# Designing a nanobody against a Streptomyces N-acetyltransferase

The target, an N-acetyltransferase from Streptomyces: MTRHPRSTRPESGAAPAFHATSAGRPAGPRELLIRDAADREIGRIEFRLCRACGTGHVESVTVAPSWQGQGLAREALHRILPDDLALTWTTSRQTGQGRAFFAAVTEETGIDFPAGQPGCVHLREPG

The starting nanobody, numbered sequentially like the target rather than by an antibody scheme: DVQLQASGGGSVQAGGSLRLSCVASQNIFSMIAMGWYRQVPGSQRERVALINRVKTKYAGSVEGRFTISRDNAKNSIYLQMNNLKPEDSAVYYCRALYYGEYWGQGTQVTVSS

A model of the two together, with the target as the first chain:
């Protein structure tokens, strides 16, 4: 039984795919890409993780307008969270929509995502 | 998929205690969060308690009376409910968040005055 209660009738080939890139170095820039059935990018999260300091930073969350309202950003955010380590997160400046998004995520996960500077120097190093 | 089995509901008099259990089919340490929600007919489910790797959170109406806990070795979370009140009567649901949202079957708690 699929645990997809968000949709009762998904179309064939309609489910987007999520693809994480590797950082070129520890704490380097990373992306989680969201692609449609035709392999076109329809969203992404740009972020960094510093496992040594236990910190994470979300730089941006983007979903194409025609794909918004389907929980894709929420699912993408869940996927960037390590499954073996709890991190302290910050984000770049949040728009009103961004504040609502992160508030909802905080409500469901208990994880805070305040806007602010990255939590350690490693997250601020150039590329 | 994550499957959740909730148990421990029942009937008690006001002031009494109950302990709910929820067993997950997978390693609960990997989950983003787990929690207990409750619902009375005609209302939305409300979060009662939440636990993640770092902290717990409670609804204001149950703070100080309910305690959520976890046992990673048994893949289980618990809700110890003390000093129960009639307004705590509801169907209680276990929830897990792990690359998707998963719910257990409800367990009825009935508190008589």
């Amino acid at each position: 039984m699929t645990r997809h209660p968000r949709s009762t009738r998904p179309e064939s080939g309609a489910a987007p795919a999520f693809h994480a890139t590797s950082a070129g170095r520890p704490a380097g820039p990373r992306e989680l890409l969201i692609r449609d059935a035709a392999d076109r990018e329809i969203g992404r999260i740009e972020f960094r993780l510093c496992r040594a300091c236990g910190t994470g930073h979300v730089e941006s969350v983007t979903v194409a307008p025609s794909w918004q309202g389907q929980g894709l950003a929420r699912e993408a955010l869940h996927r960037i969270l390590p499954d073996d380590l709890a991190l302290t997160w910050t984000t770049s400046r949040q728009t009103g929509q961004g504040r609502a998004f992160f508030a909802a995520v905080t409500e469901e996960t208990g994880i805070d995502f305040p806007a602010g500077q990255p939590g350690c120097v490693h997250l601020r190093e150039p590329g | 998929d994550v499957q959740l089995q909730a148990s421990g509901g029942g009937s008690v008099q006001a002031g009494g205690s109950l302990r709910l259990s929820c067993v997950a089919s997978q390693n609960i340490f990997s989950m983003i969060a787990m929690g207990w929600y409750r619902q009375v007919p005609g209302s939305q489910r409300e979060r009662v308690a939440l636990i993640n790797r770092v902290k717990t959170k409670y609804a204001g109406s149950v703070e100080g009376r309910f305690t959520i806990s976890r046992d990673n070795a048994k893949n289980s979370i618990y809700l110890q409910m003390n000093n129960l009140k009639p307004e705590d009567s509801a169907v209680y649901y276990c929830r897990a968040l792990y690359y998707g949202e998963y719910w257990g079957q409800g367990t009825q708690v009935t508190v008589s005055s």

Nothing here is measured in a lab: the structures are computed, and each effect is judged from the predicted interface.

## 1. Tyr98Asn

Tyr98Asn pushes predicted binding sharply downward from the template, the best design so far and for now the starting one. The binder's Tyr98, in CDR3, has no steady target contact, yet the variant cannot be placed with confidence. Contacts do not explain the loss, and the template stays.

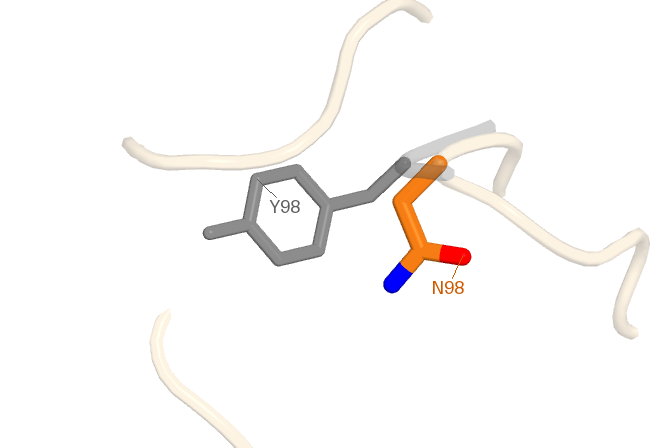
Tyr98Asn, with no target residue near enough to draw; in close-ups the old side chain is gray, the new one orange and the target blue. The close-ups each come from a single predicted structure, whose polar contacts are dashed; the text goes by what most predictions agree on, which may be fewer bonds.

## 2. Met31Phe and Ile32Asn

In the prediction, Met31Phe with Ile32Asn renders the binder far less sticky toward the target. Of these CDR1 residues, Met31 has no steady contact, while Ile32 rests against the target's His78, Leu81 and Thr109. No reliable pose emerges, and this variant alone cannot separate the two effects. Neither substitution is kept.

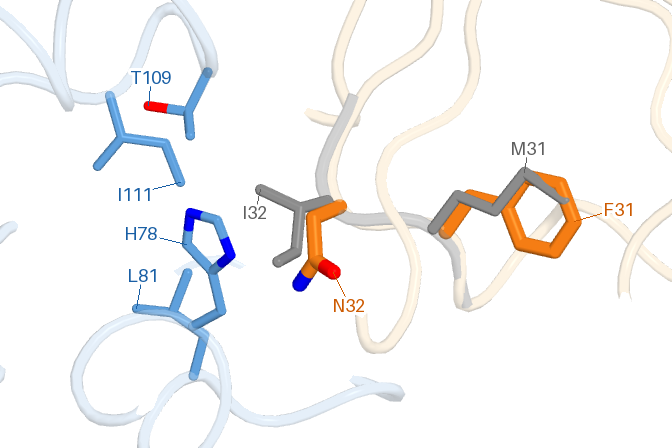
Met31Phe and Ile32Asn, laid onto the template's pose, with target His78, Leu81, Thr109 and Ile111.

## 3. Ile32Asn

Once Ile32Asn is introduced alone, the binder is expected to bind much more weakly. This substitution is therefore enough to unsettle the complex without Met31Phe. In this template, asparagine apparently fails to make up for isoleucine's packing against target His78, Leu81 and Thr109, although there is no trustworthy pose to inspect. The template is unchanged.

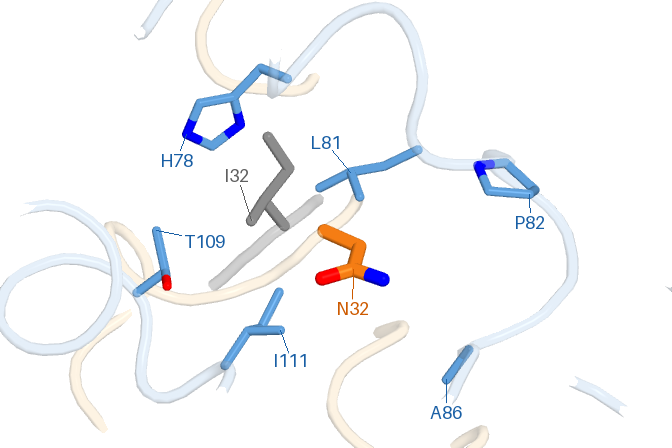
Ile32Asn with target His78, Leu81, Pro82, Ala86, Thr109 and Ile111.

## 4. Val54Gln and Tyr98Asn

Predicted binding strength for the Val54Gln and Tyr98Asn variant is higher than for the template. In CDR2, Val54 only grazes the target's Ala86, whereas the longer glutamine packs against it. Asn98 has no steady contact, and the binder's Arg53 loses a hydrogen bond to the backbone of target Asp83.

This variant differs from variant 1 only by Val54Gln, so glutamine rescues the Asn98 design, perhaps through its longer reach. Whether Asn98 itself helps is unknown. Both substitutions enter the template.

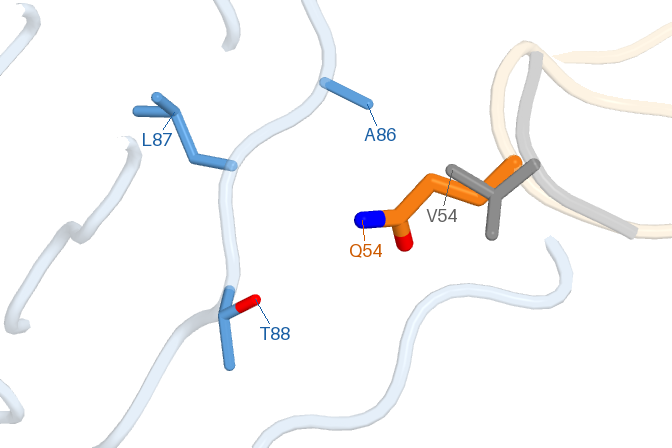
Val54Gln with target Ala86, Leu87 and Thr88.

## 5. Ile32Asn

On the updated template, Ile32Asn pushes predicted binding upward. Asn32 gives up isoleucine's contact with target Thr109, still packs against Leu81, and hydrogen-bonds to both the side chain and the backbone of His78. Elsewhere, the backbones of binder Asn98 and Tyr99 gain hydrogen bonds to target His78 and Arg74, respectively. Binder Ser30 now meets target Asp83, while Tyr99 leaves His78.

A polar group at an interface generally pays off only when it finds partners. Since the same substitution fares badly in variant 3, Gln54, Asn98 or both probably let it find them. Asn32 is carried forward.

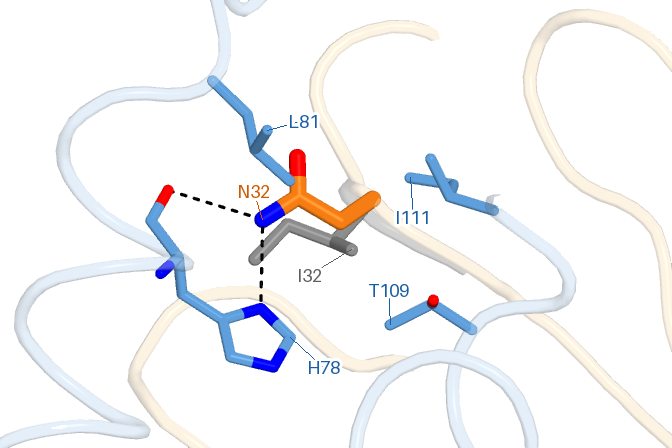
Ile32Asn with target His78, Leu81, Thr109 and Ile111.

## 6. Phe29Ile and Tyr99Asn

Phe29Ile with Tyr99Asn leaves the binder far less sticky in the model. In the template, Phe29 of CDR1 lies against target Asp84, and Tyr99 of CDR3 against target Glu75 and Arg79. Removing both rings leaves no dependable pose. Lost packing surface is a plausible cause, but it cannot be assigned to either site, and both rings stay.

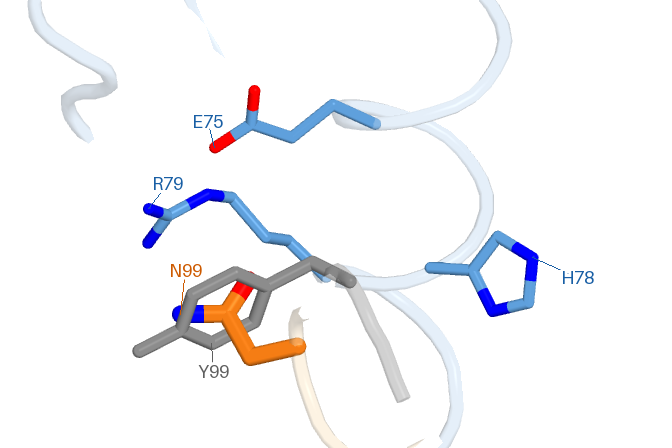
Tyr99Asn, laid onto the template's pose, with target Glu75, His78 and Arg79.

## 7. Ser30Asn and Lys57Tyr

With Ser30Asn and Lys57Tyr in place, the binder is predicted to be much weaker. The template's Ser30 touches target Asp83, and its Lys57, in CDR2, touches target Gly110. The variant's placement is uncertain. Either bulkier side chain might fit poorly, or the lysine's charge might be missed on this acidic surface. The pair is dropped.

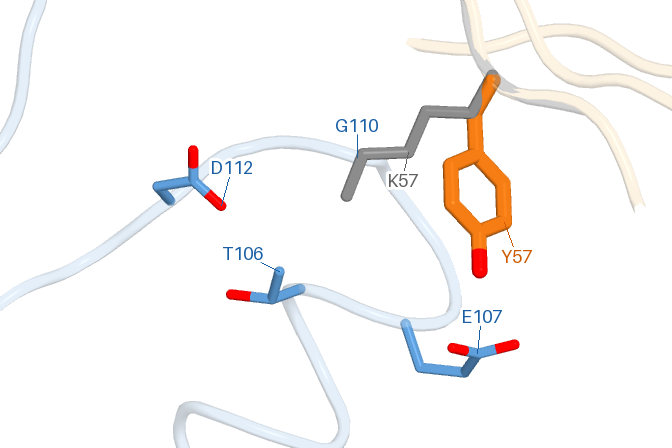
Lys57Tyr, laid onto the template's pose, with target Thr106, Glu107, Gly110 and Asp112.

## 8. Leu50Phe

Computed binding strength for the Leu50Phe variant is far below the template's. The binder's Leu50, in CDR2, packs against Thr109 at the end of a target helix, and with phenylalanine no convincing complex forms. Both residues are hydrophobic, so the likely problem is shape: a broad, rigid ring may not fit where leucine does. Leu50 stays.

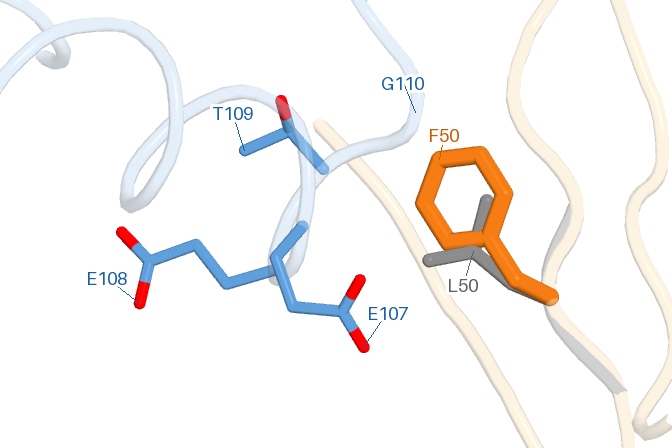
Leu50Phe, laid onto the template's pose, with target Glu107, Glu108, Thr109 and Gly110.

## 9. Ile28Val and Met31Phe

Together, Ile28Val and Met31Phe move predicted binding upward. Neither CDR1 position has a steady target contact before or after. Indeed, binder Ser30 loses its packing against target Asp83, and binder Arg53 loses both its packing and its hydrogen bond at target Leu85.

The contacts do not account for the gain. The pair may help shape the loop, but neither substitution can be credited separately. Both join the template.

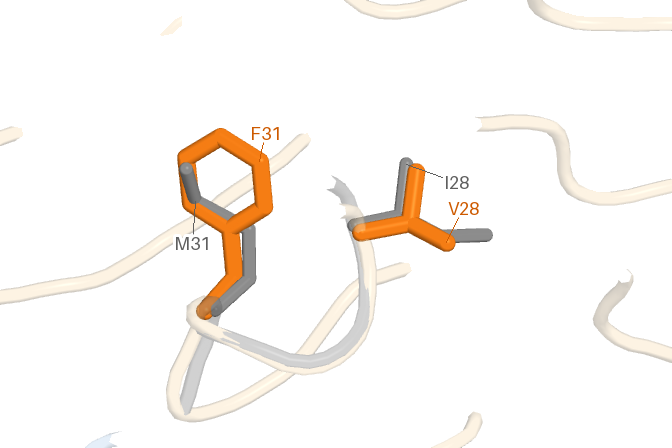
Ile28Val and Met31Phe, with no target residue near enough to draw.

## 10. Arg53Pro

Arg53Pro is expected to make the binder far less sticky toward the target. From CDR2, Arg53 hydrogen-bonds to the backbone of target Pro82 and packs against Asp83 and Ala86. Proline has neither the reach nor the hydrogen-bond donors, and it also constrains the backbone. Any of these could explain why no credible pose remains. Arg53 is retained.

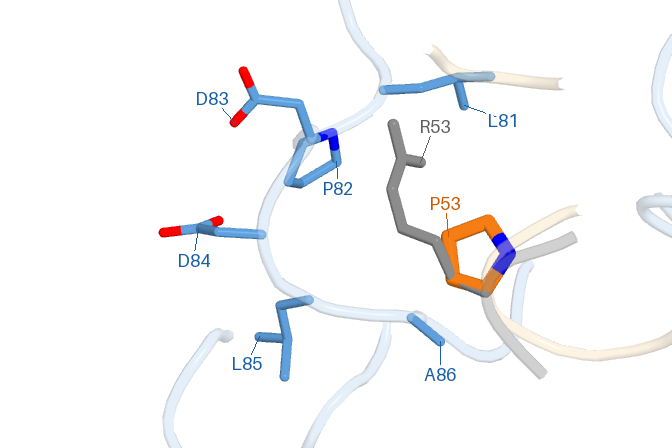
Arg53Pro with the target loop from Leu81 to Ala86.

## 11. Ser30Thr and Tyr99Trp

Once Ser30Thr and Tyr99Trp are introduced, the modelled binder is neither clearly tighter nor clearly weaker. Thr30 packs against target Asp83, which serine only brushes. Trp99 reproduces tyrosine's packing against target Glu75 and Arg79, along with its backbone hydrogen bond to Arg74. This suggests that another aromatic ring can do the same job. With no gain, the template stands.

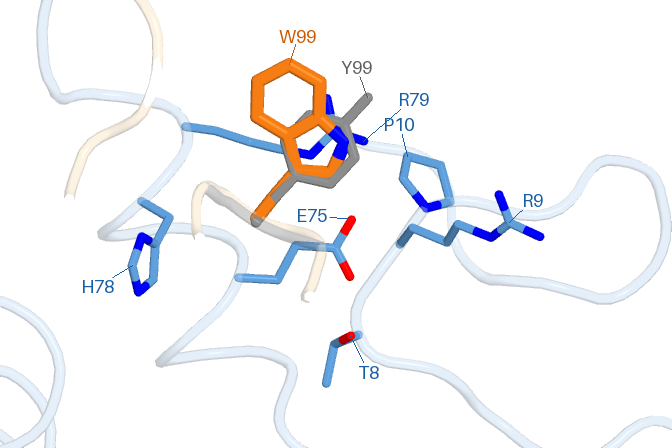
Tyr99Trp with target Glu75, His78 and Arg79, along with Thr8, Arg9 and Pro10.

## 12. Phe29Leu and Asn52Tyr

Predicted binding for the Phe29Leu and Asn52Tyr variant is far weaker than for the template. The pair removes the ring that lies against target Asp84 and the small CDR2 amide that hydrogen-bonds to the backbone of target Thr109 and Gly110. Tyrosine would probably struggle to reproduce those close bonds, but the pose is unresolved and either change could be responsible. Neither is adopted.

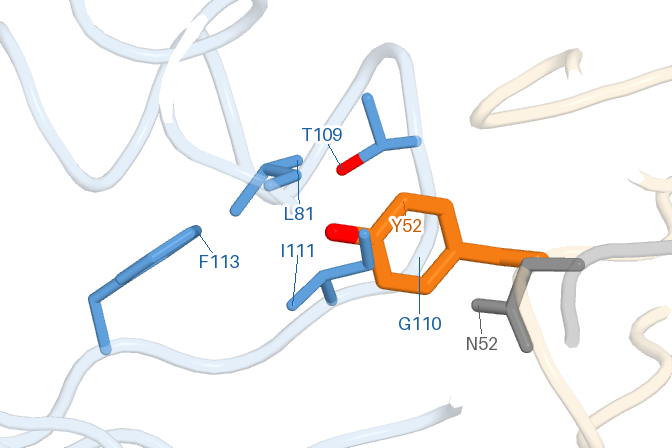
Asn52Tyr, laid onto the template's pose, with target Leu81, Thr109, Gly110, Ile111 and Phe113.

## 13. Gln54Tyr and Asn98Leu

Gln54Tyr with Asn98Leu drives predicted binding steeply downward. In the template, Gln54 packs against target Ala86, and the backbone of Asn98 hydrogen-bonds to target His78. Both amides give way to more hydrophobic side chains, and the binder finds no well-defined position. This variant alone cannot say which change matters, and the template is kept.

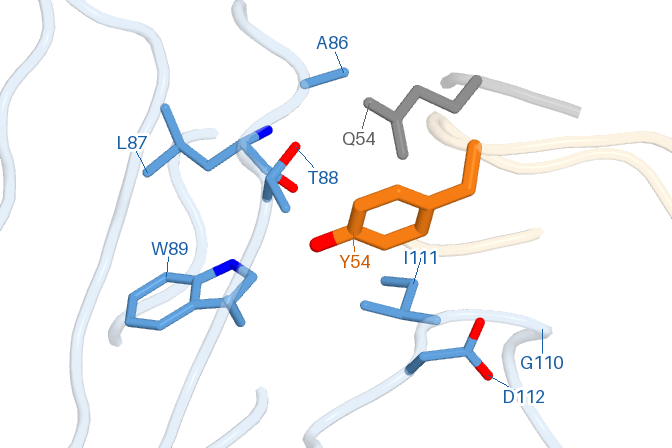
Gln54Tyr, laid onto the template's pose, with nearby target residues including Ala86, Leu87 and Thr88.

## 14. Asn98Leu

By itself, Asn98Leu renders the modelled binder much less sticky. The pose shifts, and Leu98 has no steady target contact. The lost hydrogen bond to target His78 comes from the binder's backbone, which leucine also has, so the side chain probably acts indirectly through the shape of CDR3. This loss could account for variant 13, leaving the effect of Gln54Tyr unknown. Asn98 stays.

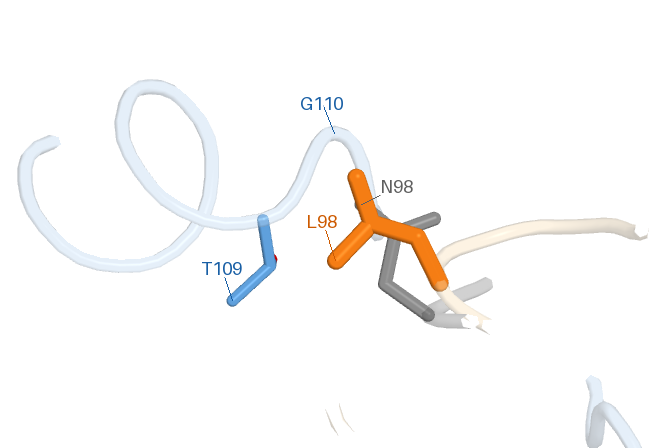
Asn98Leu, with the template laid onto the variant's pose, and target Thr109 and Gly110.

## 15. Phe29Leu and Ala33Asp

Once Phe29Leu and Ala33Asp are introduced, the binder becomes far weaker in the prediction. The template's Ala33, in CDR1, sits against target Thr109, and the variant cannot be positioned reliably. Aspartate would bring bulk and negative charge near target Glu108, which may be costly. However, Phe29's ring is also lost from target Asp84, so the cause is not isolated. Both substitutions are set aside.

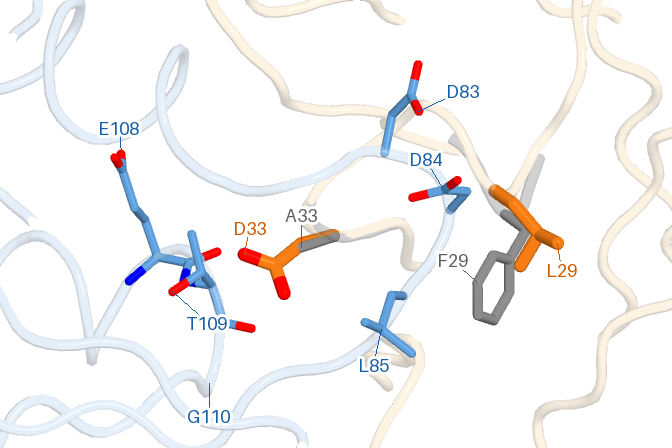
Phe29Leu and Ala33Asp, laid onto the template's pose, with target Asp83 to Leu85 and Glu108 to Gly110.

## 16. Arg53Ile

Expected binding strength for the Arg53Ile variant is much lower than for the template. The binder adopts a different pose, with Ile53 against target Leu87 in place of arginine's contacts with Pro82, Asp83 and Ala86. Isoleucine lacks proline's backbone constraint, so the two results together suggest that this acidic target loop favors arginine's long, positive, hydrogen-bonding side chain. Arg53 remains.

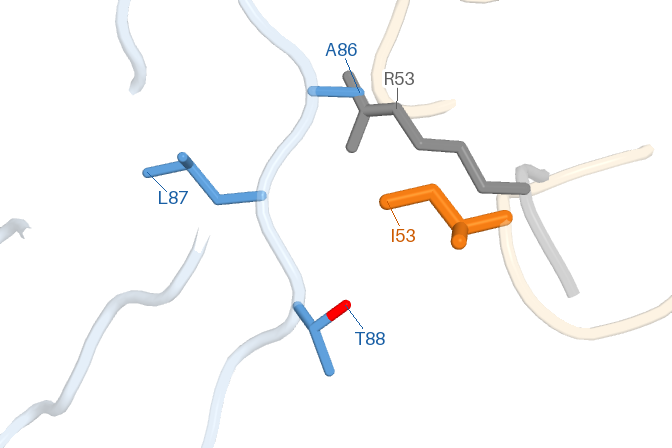
Arg53Ile, with the template laid onto the variant's pose, and target Ala86, Leu87 and Thr88.

## 17. Phe29His and Tyr99Arg

Phe29His with Tyr99Arg sends predicted binding sharply downward. His29 only skims target Asp83 and Asp84. Arg99 still packs against target Arg79, but this brings two positive charges together, and the contacts with Arg74 and Glu75 are gone. As the pose shifts, binder Lys55 loses its hydrogen bond to target Gly110, and binder Leu97 leaves target His78. Repulsion and poorer packing may both contribute. The template holds.

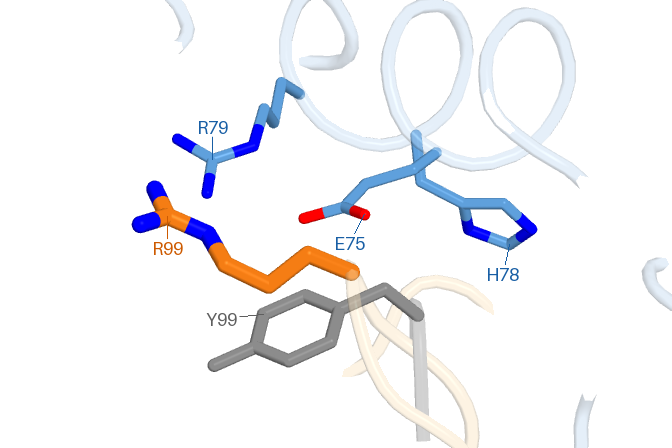
Tyr99Arg with target Glu75, His78 and Arg79.

## 18. Asn32Gln

Asn32Gln makes the binder far less sticky in the model. Asparagine's two hydrogen bonds to target His78 disappear. In a different pose, Gln32 packs against target Leu81, Ala86 and Ile111 and hydrogen-bonds to the backbone of Leu87. The amide is the same, so one extra methylene probably carries it beyond its original partners, and the new contacts do not compensate. Asn32 is kept.

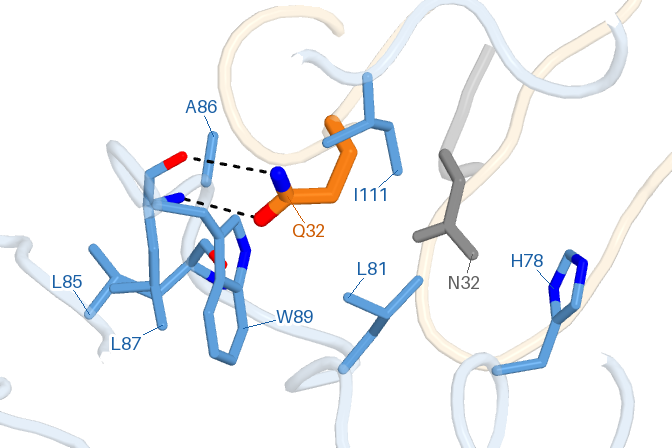
Asn32Gln with nearby target residues including His78, Leu81, Ala86, Leu87 and Ile111.

## What the predictions favor

The best design is variant 9, which carries Ile28Val, Met31Phe, Ile32Asn, Val54Gln and Tyr98Asn. It has a confidently modelled interface and is predicted to bind far better than the start.

Its sequence: DVQLQASGGGSVQAGGSLRLSCVASQNVFSFNAMGWYRQVPGSQRERVALINRQKTKYAGSVEGRFTISRDNAKNSIYLQMNNLKPEDSAVYYCRALNYGEYWGQGTQVTVSS

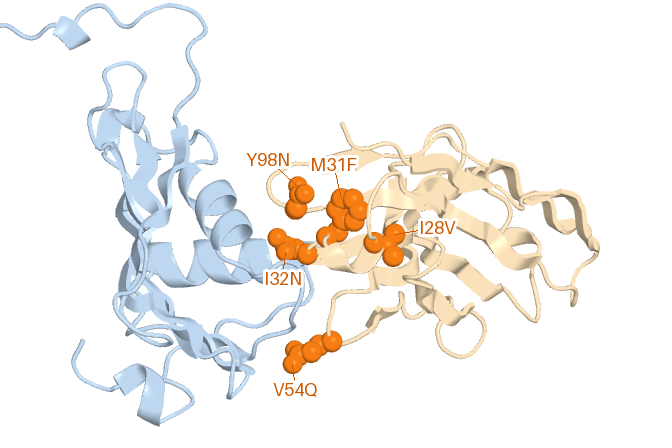
The final complex, with the target pale blue, the binder pale orange and the side chains that differ from the start as orange spheres.

Along the target's Arg74 to Arg79 helix, the predictions favor a short amide at binder position 32 to hydrogen-bond with His78, provided Gln54 and Asn98 are in place. They prefer asparagine to leucine at binder position 98, and accept tyrosine or tryptophan at 99 against target Glu75 and Arg79.

At the target's Pro82 to Ala86 loop, they favor binder Arg53, with Gln54 beside it. Binder Phe29 is worth keeping, although every replacement comes with a second change. Binder Val28 and Phe31 help as a pair without steady target contacts.

Around target Thr109 and Gly110, the favored binder residues are compact: Ala33, Leu50 and the hydrogen-bonding Asn52. Binder Arg47 and Lys55 form salt bridges with target Glu107 and Asp112, respectively, and binder Leu97 packs against target His78 and Glu108, though none of these three is varied.

The predictions argue against a ring at binder position 50, proline or isoleucine at 53, and a longer amide at 32. Less certainly, because the evidence comes from paired changes, they discourage negative charge at 33, bulk at 52, and a small or positive side chain at 99.